Side-chain swaps in a nanobody against a Paenibacillus protein

The target is the Phage-Barnase-EndoU-ColicinE5/D-RelE like nuclease 2 domain-containing protein from Paenibacillus.

Target sequence: MKENIYALYNGTEYEAGIANDQEVVLRSNDPAVLNRGFILYKGLKYIKKVKRTELTDIYKKYYQAKYKNYQFVVTEDSDDKLLIIATYMDYKICEQLGMEMVDRGVYQKWVQKNEVELSITRKPI

Starting nanobody, numbered sequentially along the chain: EVQLLESGGGEVQPGGSLRLSCAASGFTVSDAIMSWYRQAPGKQREWVSYIGPDGDGDYAESVKGRFTISRDNAKNTLYLQMSSLRAEDTAVYYCAKRIEVPVVPYQYRVMYVWGQGTLVTVKP

Structure prediction before any mutation:
């Protein structure tokens, strides 16, 4: 399961993971971060462990899309498409939008990125 | 800790029947939206059926009339009775507990706790 935790550290946003109550691991694929005290971990990613108190902010990101005047949660993306999901929406609207039911009260559809207005909610943790 | 353990998979002939079980711990099955999913080799995991706290349930069109979801609250166990099995039902079957995370009013990110899966093979 992918984490969606991010941290703002010295003016830059990084992917993050909580190591314990006091420490956070920052992650990056950009080798330029070696100049900022990151180290290469297992040949895959650059990491830096920092104290939580050194962060300007730490939060989870959630993506939403406005599609045909309705709001949806975004859970996946690919090259030019987004997977939008509705929960507990009027089923008649979901049918008119061509959405597929994929669980109790859950509808989804792959839509083009140029068909939506994308927005982000950041929830502090 | 929420844990789900599927069992009951195996090999069957076309037209045969199997009953899958999902033993749950760390929560009460009758309080949750519980689902069965399956994943055939090389394909995406797909929804099969759900049962909600009120006992309401539904099925994917491909299995409707052939599969029955149920639960035994005393054993805290979810079941999938499969009948009239076909070759296209061959897959690893997963039990899933639904988790909802509110994102904006009345819209949720839906996540699942998954079992390890049980393999069902319907011979050609």
């Amino acid at each position: 399961m992918k984490e969606n935790i991010y941290a703002l550290y010295n003016g830059t946003e990084y992917e993050a993971g909580i190591a314990n109550d006091q420490e956070v691991v920052l992650r990056s694929n950009d080798p330029a971060v070696l100049n900022r005290g990151f180290i290469l971990y297992k040949g895959l990613k650059y990491i830096k462990k920092v104290k939580r108190t050194e962060l300007t902010d730490i939060y989870k990101k959630y993506y939403q899309a406005k599609y045909k005047n309705y709001q949806f949660v975004v859970t996946e993306d690919s090259d030019d498409k987004l997977l939008i999901i509705a929960t507990y929406m009027d089923y008649k609207i979901c049918e008119q939008l061509g959405m597929e039911m994929v669980d109790r009260g859950v509808y989804q559809k792959w839509v083009q990125k140029n068909e939506v207005e994308l927005s982000i909610t950041r929830k502090p943790i | 800790e929420v844990q789900l353990l599927e069992s009951g998979g195996g090999e069957v002939q076309p037209g045969g029947s199997l009953r899958l079980s999902c033993a749950a711990s760390g929560f009460t099955v009758s309080d949750a939206i519980m689902s069965w999913y399956r994943q055939a080799p090389g394909k995406q995991r797909e929804w099969v059926s759900y049962i909600g706290p009120d006992g309401d349930g539904d099925y994917a069109e491909s299995v409707k009339g052939r599969f029955t979801i149920s639960r035994d609250n005393a054993k805290n166990t979810l079941y999938l009775q499969m009948s009239s099995l076909r070759a296209e039902d061959t897959a690893v079957y997963y039990c899933a507990k639904r988790i909802e995370v509110p994102v904006v009013p009345y819209q949720y990110r839906v996540m699942y706790v998954w079992g390890q899966g049980t393999l069902v093979t319907v011979k050609p």

All structures and binding outcomes here are computed predictions, not laboratory measurements.

1. What happens when the nanobody takes E100I, Q107Y and Y112F in its CDR3 loop? Predicted binding is reduced, so the starting design remains the incumbent. The swaps make the loop more hydrophobic, but neither version is placed reliably enough on the target for contacts to explain the result.

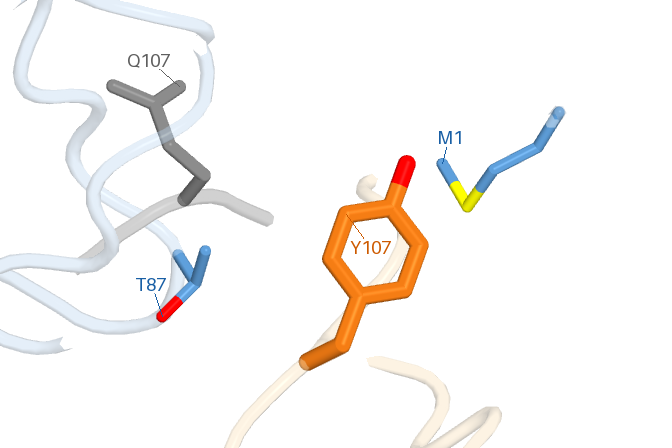
Q107Y with the old binder laid onto the new pose, showing the old side chain in gray, the new in orange, and target M1 and T87 in blue. These views use one predicted model apiece and draw its polar contacts as dashes; the text goes by what most predictions agree on, which may be fewer bonds.

2. How does the binder fare with S35Y in CDR1 and Y50K in CDR2? Predicted affinity decreases. A small side chain becomes a ring and a ring becomes a flexible positive charge, but the docking stays uncertain and offers no explanation.

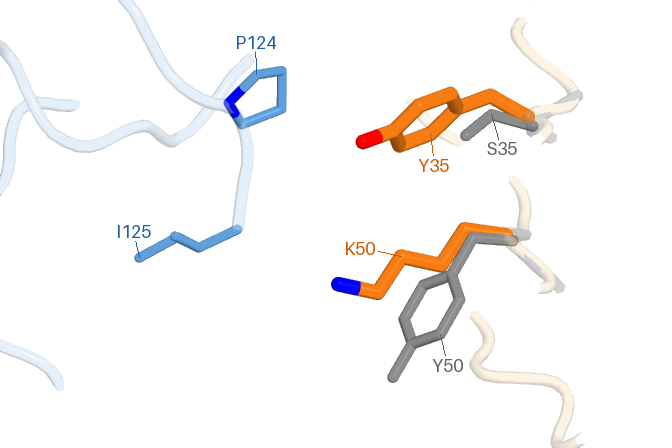
Y50K and S35Y with target P124 and I125, the old binder laid onto the new pose.

3. What about Y50F in CDR2 with R98L and P102K in CDR3? This mutant also has reduced predicted binding. It removes a hydroxyl, relocates a positive charge and gives up a rigid proline, without settling into a trustworthy position on the target.

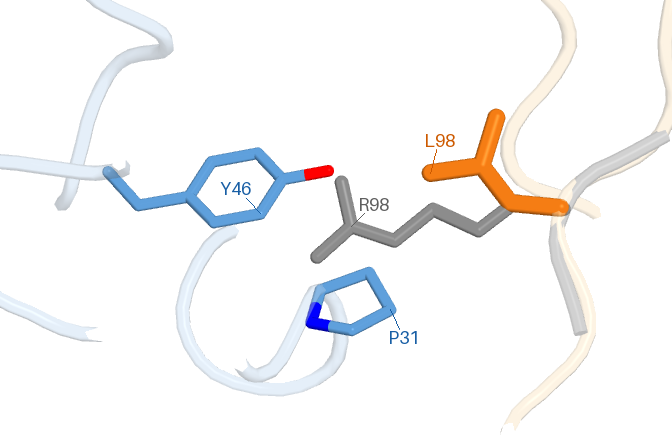
R98L with target P31 and Y46, the old binder laid onto the new pose.

4. What do E100V, V103Q and Y108I do together in CDR3? They decrease predicted affinity. The loop loses an acid and an aromatic ring and gains an amide, though there is no dependable interface from which to read a cause.

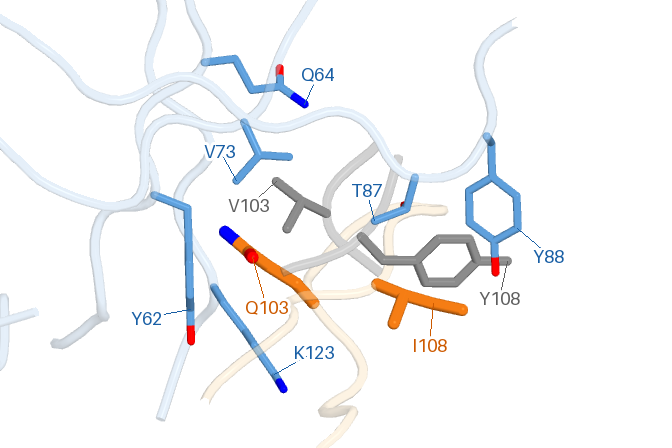
V103Q and Y108I with target Y62, Q64, V73, T87, Y88 and K123.

5. How does the CDR3 charge reversal R98E do alone? Predicted binding is reduced. The single swap shows that arginine is preferred to glutamate here, although neither complex is certain enough to say why.

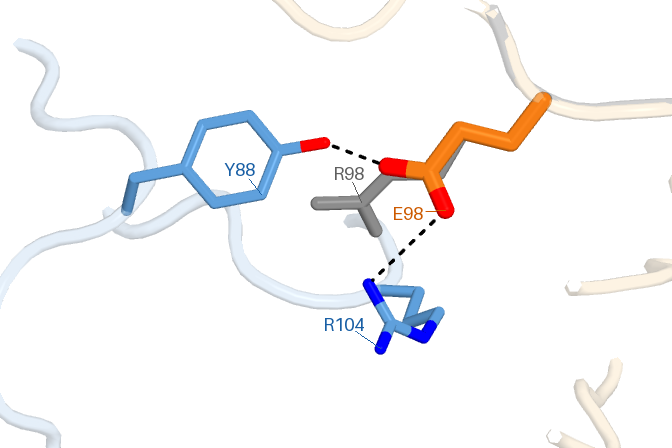
R98E with target Y88 and R104, the old binder laid onto the new pose.

6. What follows from V101D and R109N, both in CDR3? Predicted affinity increases greatly, and this mutant becomes the incumbent. Where placement was uncertain, the nanobody now docks convincingly against the target's strands. Binder D101 forms a salt bridge with target K60, and rests against and hydrogen-bonds to target Y62. Binder N109 lies against target Y62 and V73. Aspartate can pair with a lysine and a hydroxyl as valine cannot, and losing arginine may relieve crowding or repulsion, but the effects cannot be separated.

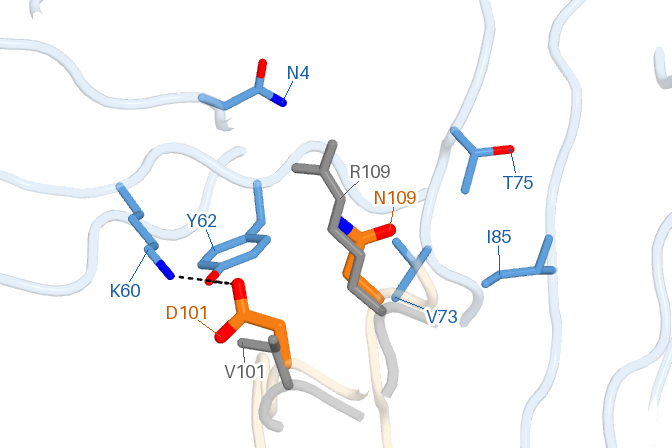
R109N and V101D with target N4, K60, Y62, V73, T75 and I85.

7. How does this incumbent respond to Y108D and Y112A in CDR3? Its predicted binding is sharply reduced. Binder Y108 had lain against target T87 and Y88, with a backbone hydrogen bond to T87, while binder Y112 touched and hydrogen-bonded to target D103. The mutant no longer docks reliably, suggesting that at least one of these rings supports the interface.

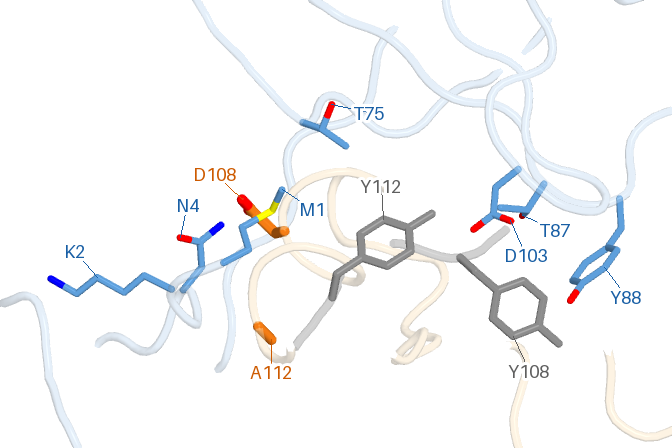
Y108D and Y112A laid onto the earlier pose, with target residues including T87, Y88 and D103.

8. What if CDR3 takes D101I, P102G and Q107L? Predicted affinity decreases. Binder I101 still meets target Y62 but loses the hydrogen bond to it and the salt bridge to target K60. Binder L107 lies against target Q64, Q71, F72 and V73, without glutamine's hydrogen bonds to Q64 and the Q71 backbone. Binder G102 keeps the backbone bond to target K123, while binder V103 loses contact with target V73. The missing polar bonds are a plausible cause.

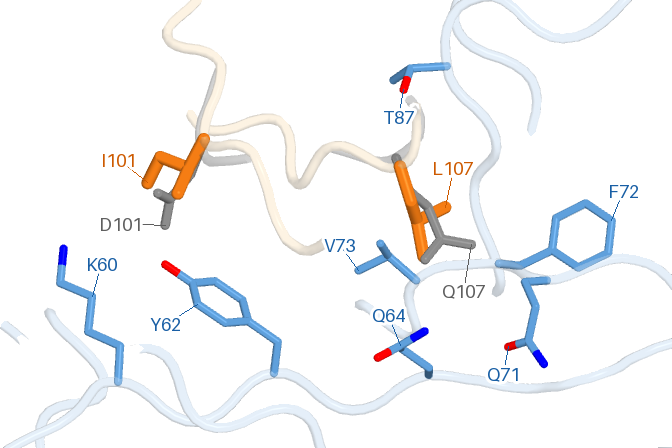
Q107L and D101I with target residues including K60, Y62, Q64, Q71, F72 and V73.

9. Where do Y50W in CDR2 and D101S in CDR3 lead? They reduce predicted binding. Binder W50 meets target D103 and R104 as tyrosine did, but S101 only grazes target Y62, losing the bonds to it and to K60. Elsewhere, binder D54 gains a salt bridge to target R104, while binder W47 and Q107 lose contact with target D103 and F72, respectively. The missing acid at binder position 101 is again a suspect, though it is not tested alone.

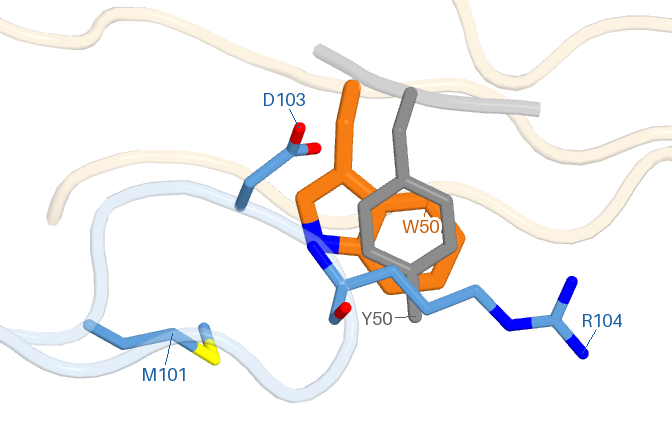
Y50W with target M101, D103 and R104.

10. What is the effect of V104S, Y106G and N109Y in CDR3? Predicted binding is improved, and all three pass into the new incumbent. Binder S104 hydrogen-bonds to target Q64, which valine only brushed. Binder Y109 keeps the contacts with target Y62 and V73 and extends to T75. Binder position 106 skims target T87 before and after. The added bond and broader ring may outweigh the loss of binder P102's backbone bond to target K123 and binder Q107's contact with target V73, but no swap earns sole credit.

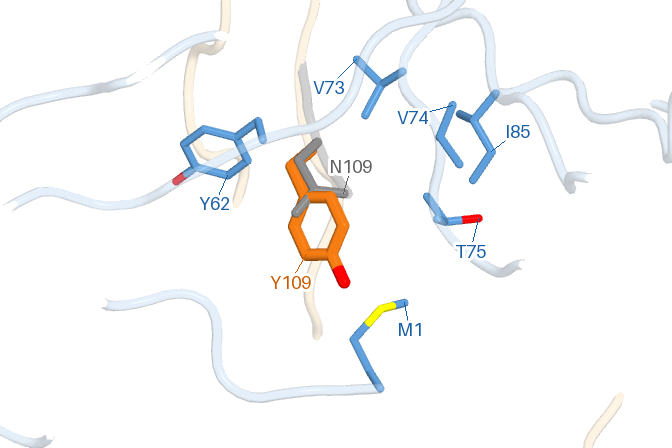
N109Y with target M1, Y62, V73, V74, T75 and I85.

11. What does D54A in CDR2 do? Predicted binding is essentially unchanged, and the incumbent stays. The aspartate made only glancing contact with target R104 and alanine makes no lasting contact, so there seems to be little to lose.

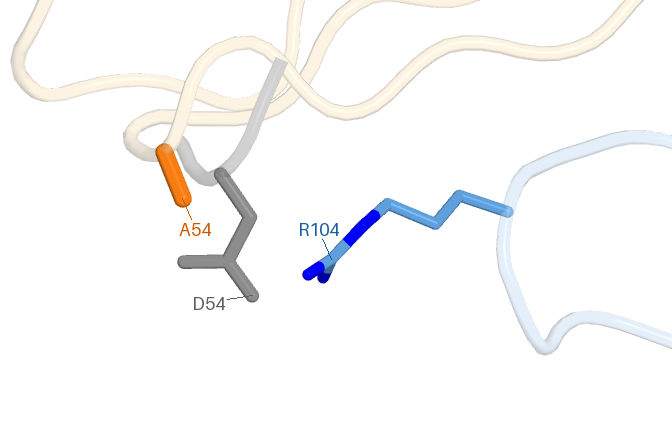
D54A with target R104.

12. And G57T, in the same loop? Predicted affinity increases, making this mutant the incumbent. Glycine had no stable target contact, whereas binder T57 forms a backbone hydrogen bond to target R104. Binder D58 also comes against that arginine as binder I33 loses touch with it. Since the bond involves the backbone, threonine may help by restricting the loop to a suitable shape.

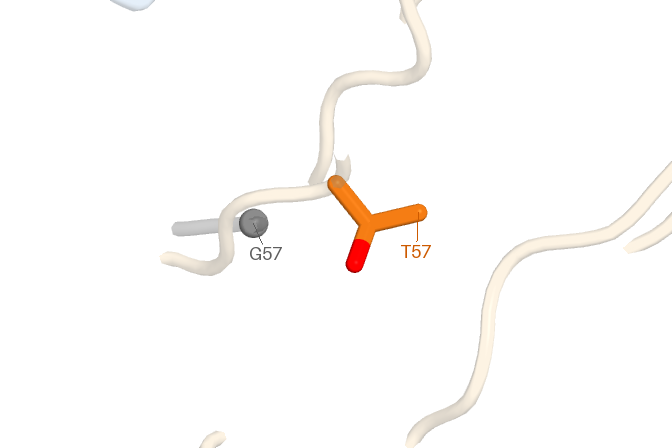
G57T, with no target residue close enough to be drawn.

13. How do R98G and Y109H in CDR3 compare with the incumbent? Predicted affinity decreases steeply, and the docking becomes unreliable. Binder R98 had formed a salt bridge with target D103, hydrogen-bonded to target Y88 and the R104 backbone, and leaned on target V106. Glycine has no side chain for that work. Histidine may also cover target Y62, V73 and T75 less well than tyrosine, so either swap could contribute.

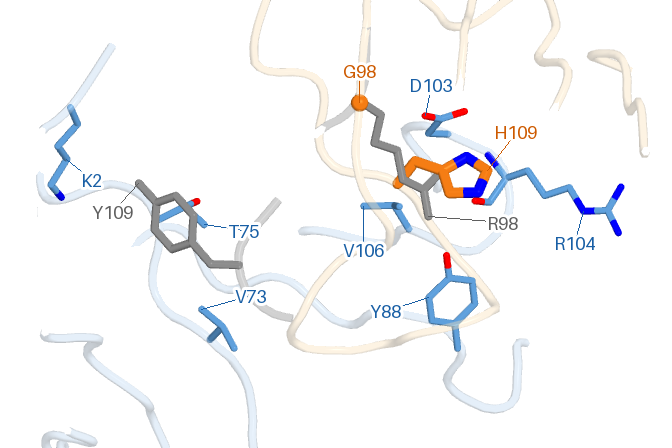
R98G and Y109H laid onto the earlier pose, with target residues including V73, T75, Y88, D103, R104 and V106.

14. What comes of V110W in CDR3? Predicted binding is greatly reduced. Valine lightly touched target T75, I85 and T87, while tryptophan presses against target I85, T87 and V106. Binder T57 and Y108 lose their backbone bonds to target R104 and T87, respectively, and binder D58 leaves R104. Binder I33 regains contact with target R104, and binder P102 its bond to target K123. The bulky ring probably makes room for itself by shifting the rest of the interface.

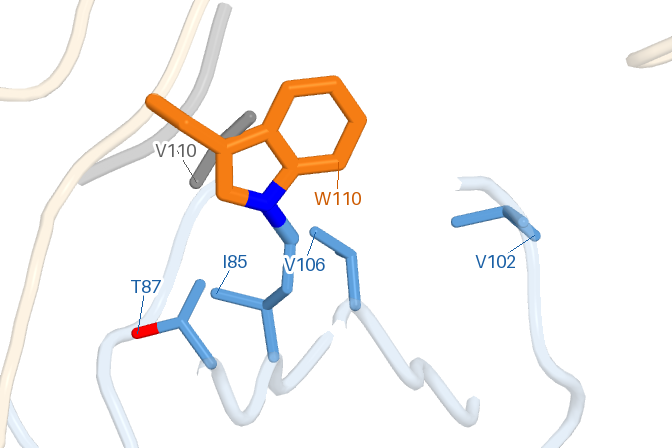
V110W with target I85, T87, V102 and V106.

15. What happens with R98W, V103Y and Y112Q in CDR3? There is a large decrease in predicted affinity, and no dependable placement remains. Binder R98 and Y112 had both bonded to target D103, while binder V103 nestled among target Y62, Q64, V73 and T121. Lost charge pairing or crowding by the new rings could be responsible.

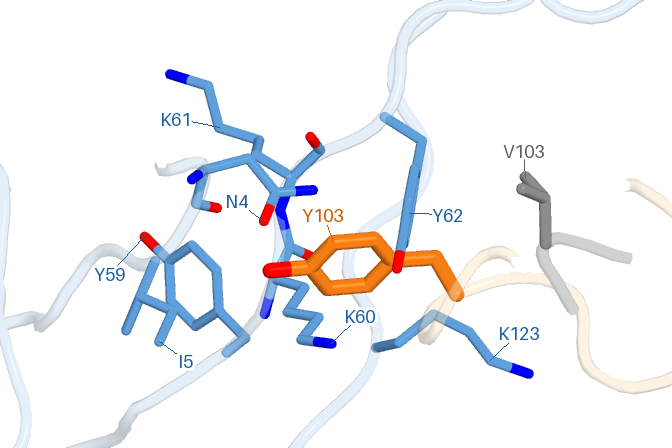
V103Y laid onto the earlier pose, with target residues including Y59, K60, K61, Y62 and K123.

16. How do P102Y and S104K in CDR3 fare? Predicted binding stays about the same, so the incumbent is kept. Binder position 102 just brushes target K123 either way. Binder K104 grazes target Q64 and T121 without serine's hydrogen bond. Binder V103 also loses contact with target V73, and binder Q107 its bond to the target Q71 backbone. The contacts do not explain why these losses cost so little.

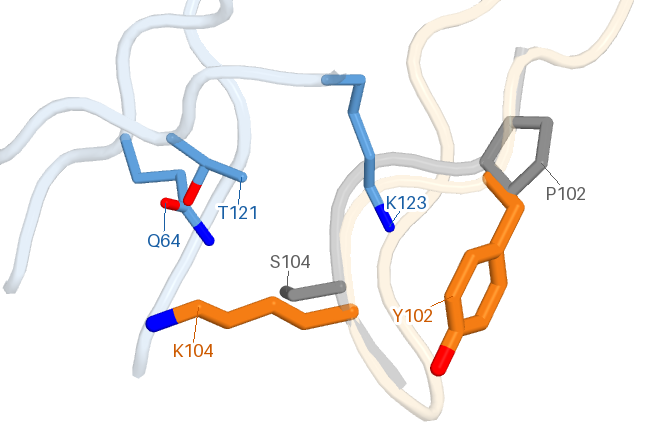
S104K and P102Y with target Q64, T121 and K123.

The best design overall is mutant 12, which differs from the start by G57T, V101D, V104S, Y106G and R109Y and has greatly improved predicted binding.

Its sequence: EVQLLESGGGEVQPGGSLRLSCAASGFTVSDAIMSWYRQAPGKQREWVSYIGPDGDTDYAESVKGRFTISRDNAKNTLYLQMSSLRAEDTAVYYCAKRIEDPVSPGQYYVMYVWGQGTLVTVKP

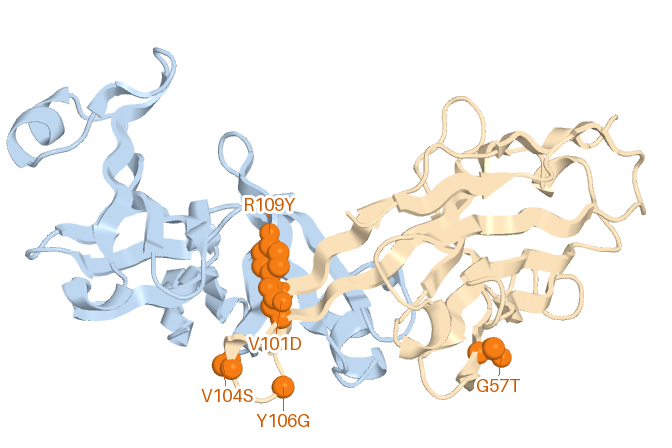
The final complex, with the target pale blue, the binder pale orange and side chains that differ from the start as orange spheres.

What does this target want from a binder? The predictions favor matched charges in CDR3: arginine at 98 for target D103, and aspartate at 101 for target K60 and Y62. They favor binder tyrosines at 108 against target T87 and Y88, at 109 across target Y62, V73 and T75, and at 112 beside target D103. Near target Q64, the preferred binder has a compact valine at 103 and hydrogen-bonding glutamine at 107, while its serine at 104 appears replaceable. Most of these preferences are inferred from combined swaps.

Outside CDR3, the predictions favor threonine over glycine at binder position 57, where it joins binder Y50, D56 and D58 around target R104. Binder S35, Y37 and W47 add hydrogen bonds along target V102 and D103. The predictions argue against removing the charges at binder positions 98 and 101, stripping the CDR3 interface tyrosines, trading its hydrogen-bonding side chains for purely hydrophobic ones, or placing something as bulky as tryptophan at 110.